# Fitting a helical minibinder to NusG

The surface we are covering belongs to NusG, a bacterial transcription termination and antitermination protein. It is a patch of beta sheet, rich in aromatic and aliphatic side chains, bordered by loops and a short helix.

Here is the target: MEERDKGQWFVVHTLSGQENKVKESIERQLHLEGPDFPVYEVFIPIEKVSEVRQGKKTTTTRKCFPGYILVRMDLYTEGTTQINEKIWYFIREVQGVIGFVGSSDNPIPLSSGEVADLMRQGSAHEEKAKPKILFDIGETVRIKDGAFENFEGAIEEIDAERGKLKLMVSIFGRSTPVELEFWQVGRE

And here is our starting design, a 68-residue minibinder with three helices: SPFFMDEEEILRKAEEMSEDDPELRRVMRRLMRRLRRAGGNAEARRQVLARMMLQMMLRMMERARARQ

Every structure and effect we discuss is computed, and none has been checked by experiment. Each round makes one or more swaps in the working design, the best binder so far, and is compared with it.

## Along the third helix

We begin with Q47R, where the binder's glutamine lies against the target's Ile108. The swap is predicted to be harmless but no help, so we leave it behind. The binder settles a little differently, yet arginine also meets Ile108, probably because either long side chain can cover it.

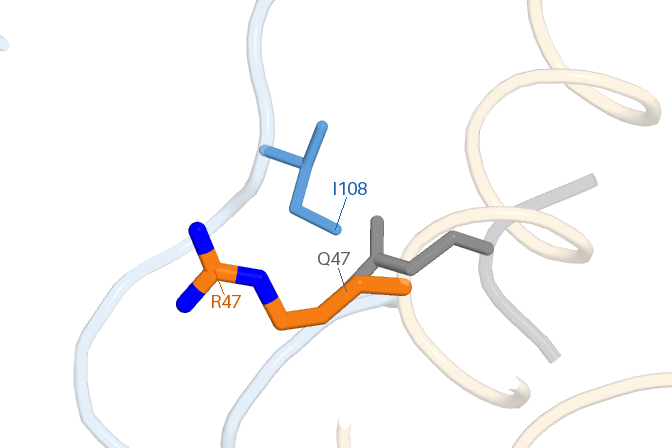
The Q47R swap beside target Ile108, with the old side chain gray, the new one orange and target residues blue. Throughout, dashed lines are the polar contacts of just the one model drawn; some don't hold up in repeat predictions, and the text doesn't count them.

Round two combines R25K, R26E and M57K. The binder's Arg25 has no lasting target contact and its Arg26 grazes target Gln121, while its Met57 nestles among target Val11, Pro45, Phe65, Tyr68, Ile69 and Leu70. The set is predicted to impair binding severely, and we discard it. No reliable bound arrangement emerges. Burying a lysine's charge in that oily pocket is the likeliest cause, though we cannot separate the swaps.

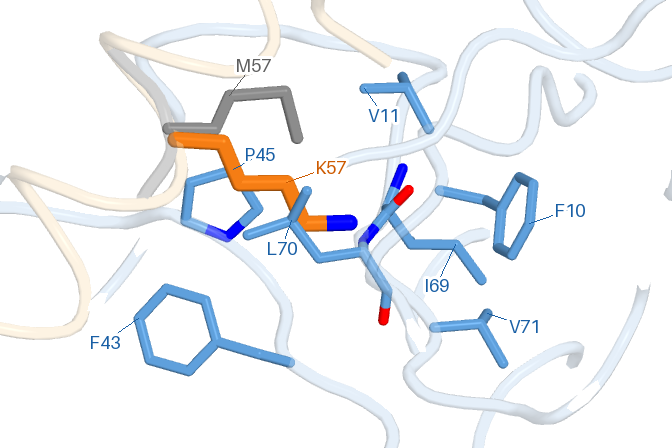
M57K overlaid on the earlier pose, near target Val11, Pro45, Ile69 and Leu70.

Next come I10L, L54P and M61L. On the binder, Ile10 makes no regular target contact, Leu54 touches target Trp9, Phe10, Val11, Pro109 and Leu110, and Met61 rests on target Trp9 and Phe43. These swaps are predicted to be very harmful and are dropped. The binder's placement again becomes uncertain. Proline lacks the backbone NH that a helix needs, which makes it the leading suspect.

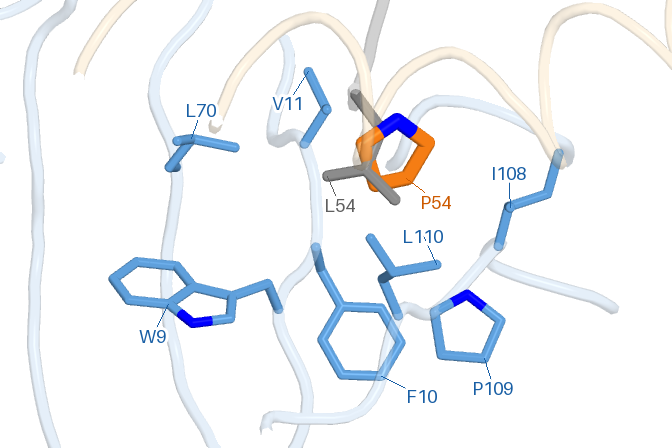
L54P overlaid on the earlier pose, near target Trp9, Val11, Pro109 and Leu110.

## The N-terminal loop and the edge of the sheet

Round four brings P2N, F4S and M61R. The binder's Pro2 skims the target's Phe100 and nearby loop, its Phe4 brushes target Tyr68, and its Met61 lies on target Trp9 and Phe43. The trio is predicted to improve binding greatly and becomes our working design.

The binder's Asn2 now hydrogen-bonds with target His13 and the Phe100 backbone, and its Ser4 bonds to target Tyr68 through both backbone and side chain. Its Arg61 keeps the aromatic contacts and adds a salt bridge to target Glu41, despite the target's positive Arg72 nearby. Arginine plausibly suits this edge because its stem is greasy and its tip charged, but the credit is shared.

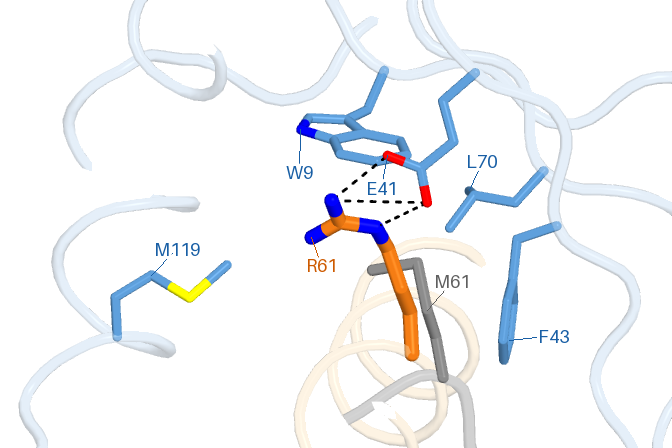
M61R beside target Trp9, Glu41 and Phe43.

## The rim around the target's short helix

Now we try E23P, where the binder's glutamate only just reaches target Arg120. Predicted binding is about unchanged, and the working design stays. Proline makes glancing contact with target Leu118 and Arg120, while binder Asn2 and Arg59 lose hydrogen bonds to the target's backbone. Proline is probably tolerated because this is the start of a helix.

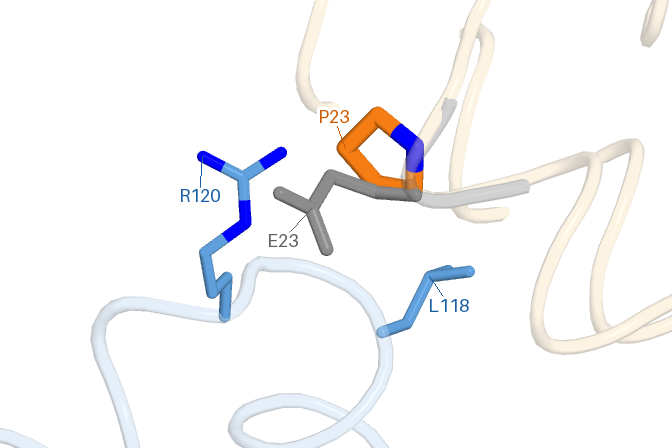
E23P near target Leu118 and Arg120, with the old binder overlaid on the new pose.

Round six is Q55A alone, replacing a binder glutamine that touches target Leu110 and Leu118. This is predicted to improve binding, and we carry it forward. Alanine still meets Leu110, and binder Ala50 gains contact with target Val101, although the binder loses a salt bridge to target Asp117 and a hydrogen bond to the Pro109 backbone. A small, nonpolar, helix-friendly residue may simply sit better against leucine.

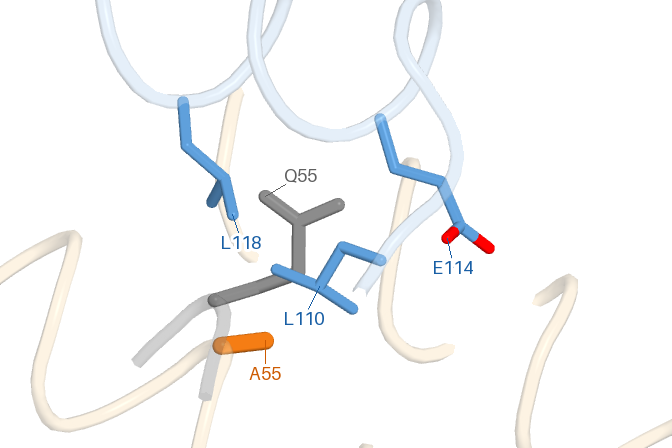
Q55A beside target Leu110, Glu114 and Leu118.

Then come S1V, M5Q and A55K. The binder's Ser1 has no settled partner, its Met5 touches target Phe65 and forms a backbone hydrogen bond with target Tyr68, and its Ala55 meets target Leu110. We set this group aside, as it is predicted to be very harmful.

Binder Val1 reaches target His13, and binder Lys55 keeps Leu110 while pairing with target Glu114. But the binder moves: its Gln5 disengages, and its Ser4 and Lys13 lose their hydrogen bonds to target Tyr68 and Cys64. Losing the methionine may unseat this region, or lysine may crowd the rim. Either way, a new salt bridge is no guarantee of progress.

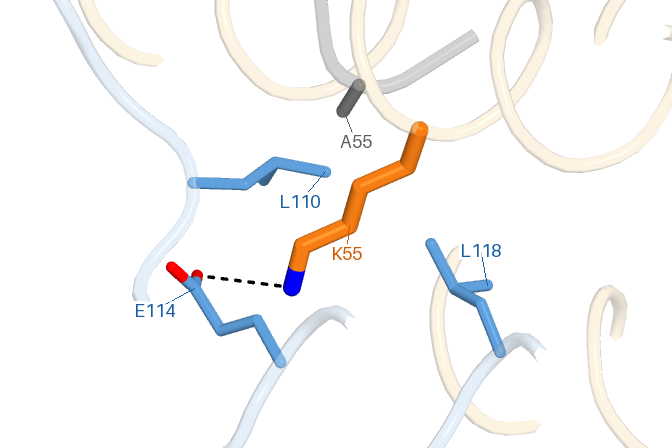
A55K beside target Leu110, Glu114 and Leu118.

## Where the third helix crosses the sheet

Round eight joins E16R, L54A and E62A. The binder's Glu16 is not engaged with the target, its Leu54 spans target Trp9, Phe10, Val11, Pro109 and Leu110, and its Glu62 touches target Met119. Together they are predicted to be helpful, giving us a new working design.

Within the binder, Arg16 stays unengaged, Ala54 retains only target Leu110, and Ala62 makes only faint contacts. Yet the binder repositions, bringing its Val27 against target Asp117 and letting its Gln47 hydrogen-bond to the backbone of target Asn106 and Ile108. Less bulk may allow a better overall seat.

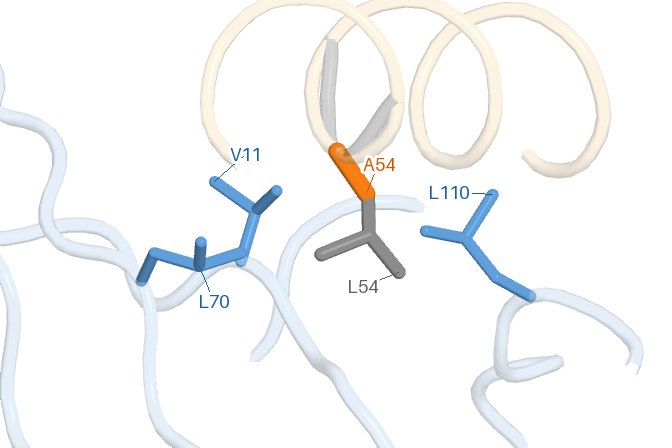
L54A near target Val11, Leu70 and Leu110, with the old binder overlaid on the new pose.

We follow with E19D, D20N and A54L. The binder's Glu19 and Asp20 have no consistent target contacts, and its Ala54 touches target Leu110. The combination is predicted to impair binding, so alanine stays. Leucine regains target Trp9, Phe10 and Val11, but the binder moves, and its Val27, Arg51 and Leu58 lose target Asp117, Glu114 and Leu110, respectively. This supports a preference for a small residue at 54, though leucine did not return alone.

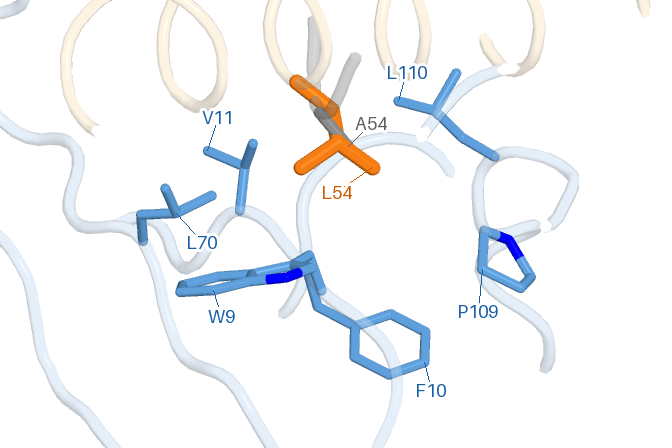
A54L among target Trp9, Phe10, Val11 and Leu110.

## Around the periphery

Round ten is N2R. In the present working design, the binder's Asn2 no longer holds a dependable target contact. The swap is predicted to be neutral and is not kept. Arginine bonds to target His13 through its backbone, which hardly calls for that particular side chain.

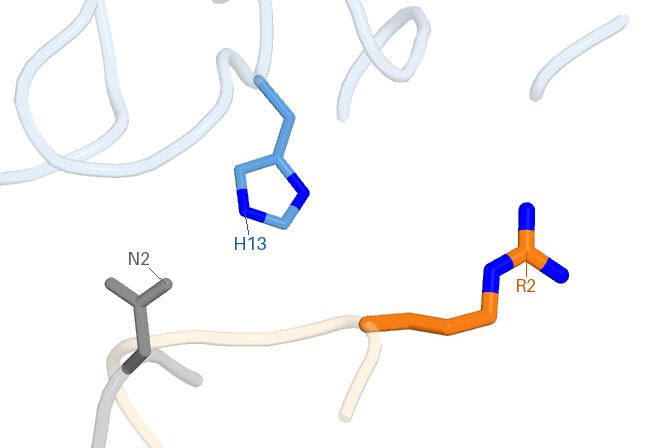
N2R beside target His13, with the old binder overlaid on the new pose.

E15K reverses the charge of a binder glutamate with no stable target partner. Binding is expected to stay much the same, and we keep glutamate. Lysine reaches target Trp183, outside the main site, where a contact apparently adds little.

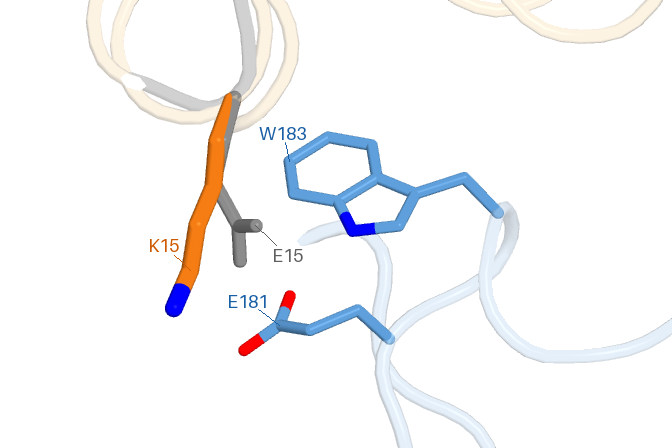
E15K near target Glu181 and Trp183, with the old binder overlaid on the new pose.

With R65K, we replace a binder arginine that only grazes target Glu41. This is predicted to be harmless, without a gain worth keeping. Lysine preserves both the charge and the fleeting contact, which probably explains the tie.

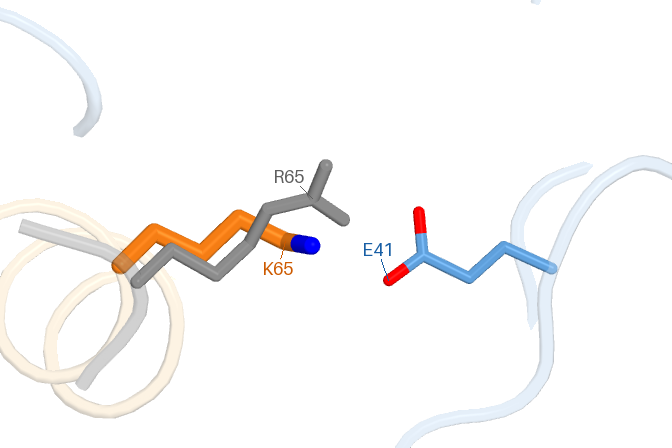
R65K near target Glu41.

## The second helix against the rim

V27Y enlarges a binder valine that sits against target Glu114, Asp117 and Leu118. The swap is predicted to be harmful, and valine remains. Tyrosine hydrogen-bonds to Glu114 but gives up the other neighbors, and binder Gln47 loses its bonds to the backbone of target Asn106 and Ile108. The ring may be too bulky to preserve that seating.

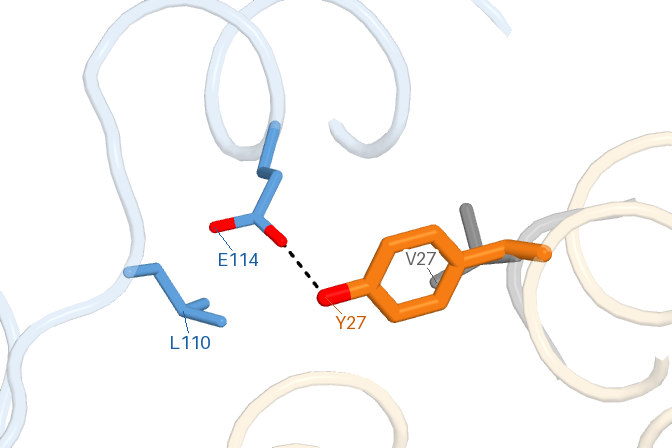
V27Y near target Leu110 and Glu114, with the old binder overlaid on the new pose.

## The first helix and the edge of the sheet

Now E19D appears alone, at a binder glutamate that stays clear of the target. No real change in binding is predicted, so we pass over it. Aspartate stays clear too, suggesting that round nine's setback came from A54L, D20N or both.

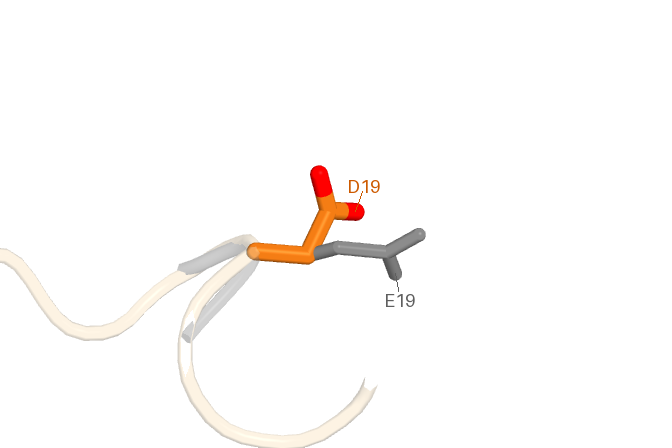
E19D, with the old binder overlaid on the new pose and no target residue close enough to draw.

Round fifteen combines E8Y, E23A and R61K. The binder's Glu8 has no persistent target contact, its Glu23 touches target Gly122, and its Arg61 covers target Trp9 and Phe43 while pairing with Glu41. The set is predicted to be harmless but no better, and is not adopted.

Binder Lys61 preserves those contacts and the salt bridge, suggesting that either long, positive side chain serves. Binder Ala23 merely brushes target Asp117. Binder Tyr8 reaches target Leu134, Ala160 and Phe182, but this extra surface brings no net predicted benefit.

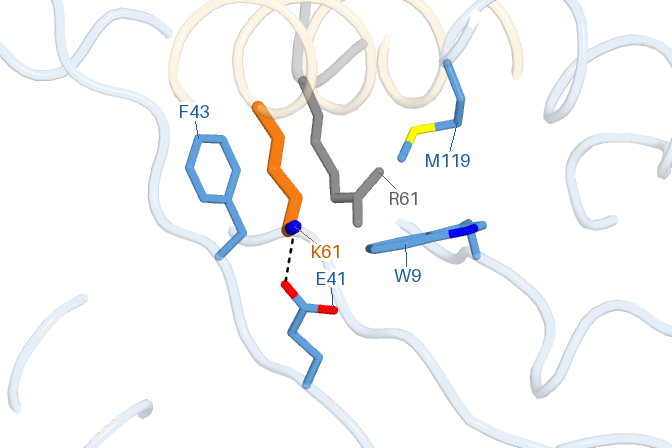
R61K beside target Trp9, Glu41 and Phe43.

## What this surface wants

The best design is the one from round eight, carrying P2N, F4S, E16R, L54A, Q55A, M61R and E62A. Its modelled interface is confident, and it is predicted to bind far better than the start.

Its sequence is: SNFSMDEEEILRKAERMSEDDPELRRVMRRLMRRLRRAGGNAEARRQVLARMMAAMMLRMRARARARQ

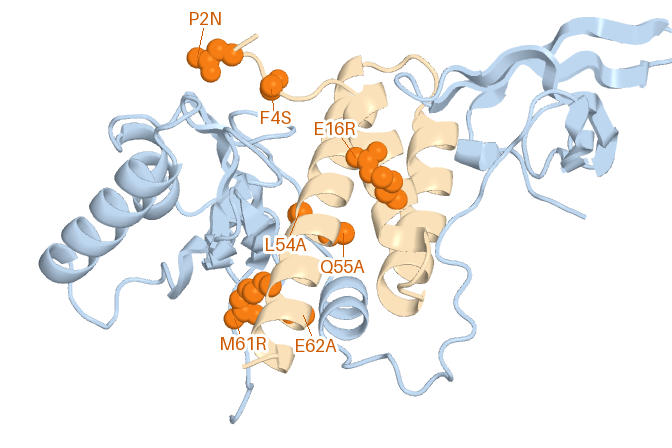
The final complex, with the target pale blue, the binder pale orange and side chains changed from the start as orange spheres.

The predictions favor a hydrophobic center, with binder Met53, Met56, Met57, Leu58 and Met60 covering the target's sheet and Phe65. They favor alanine at binder position 55 and probably 54, near target Leu118 and Leu110, and compact valine over tyrosine at 27. At binder position 61, they favor a long, positive side chain that lies across target Trp9 and Phe43 and reaches Glu41.

Around that center, the favored design holds target Tyr68 with binder Ser4 and Met5, and bonds to the target's backbone through binder Lys13, Gln47 and Arg59. Its Arg30 and Arg51 pair with target Asp117 and Glu114.

With the caution that several swaps came in groups, the predictions argue against charge in the central pocket, proline within the third helix, a polar replacement for binder Met5, and bulk that gains a local contact while disturbing the rest of the fit.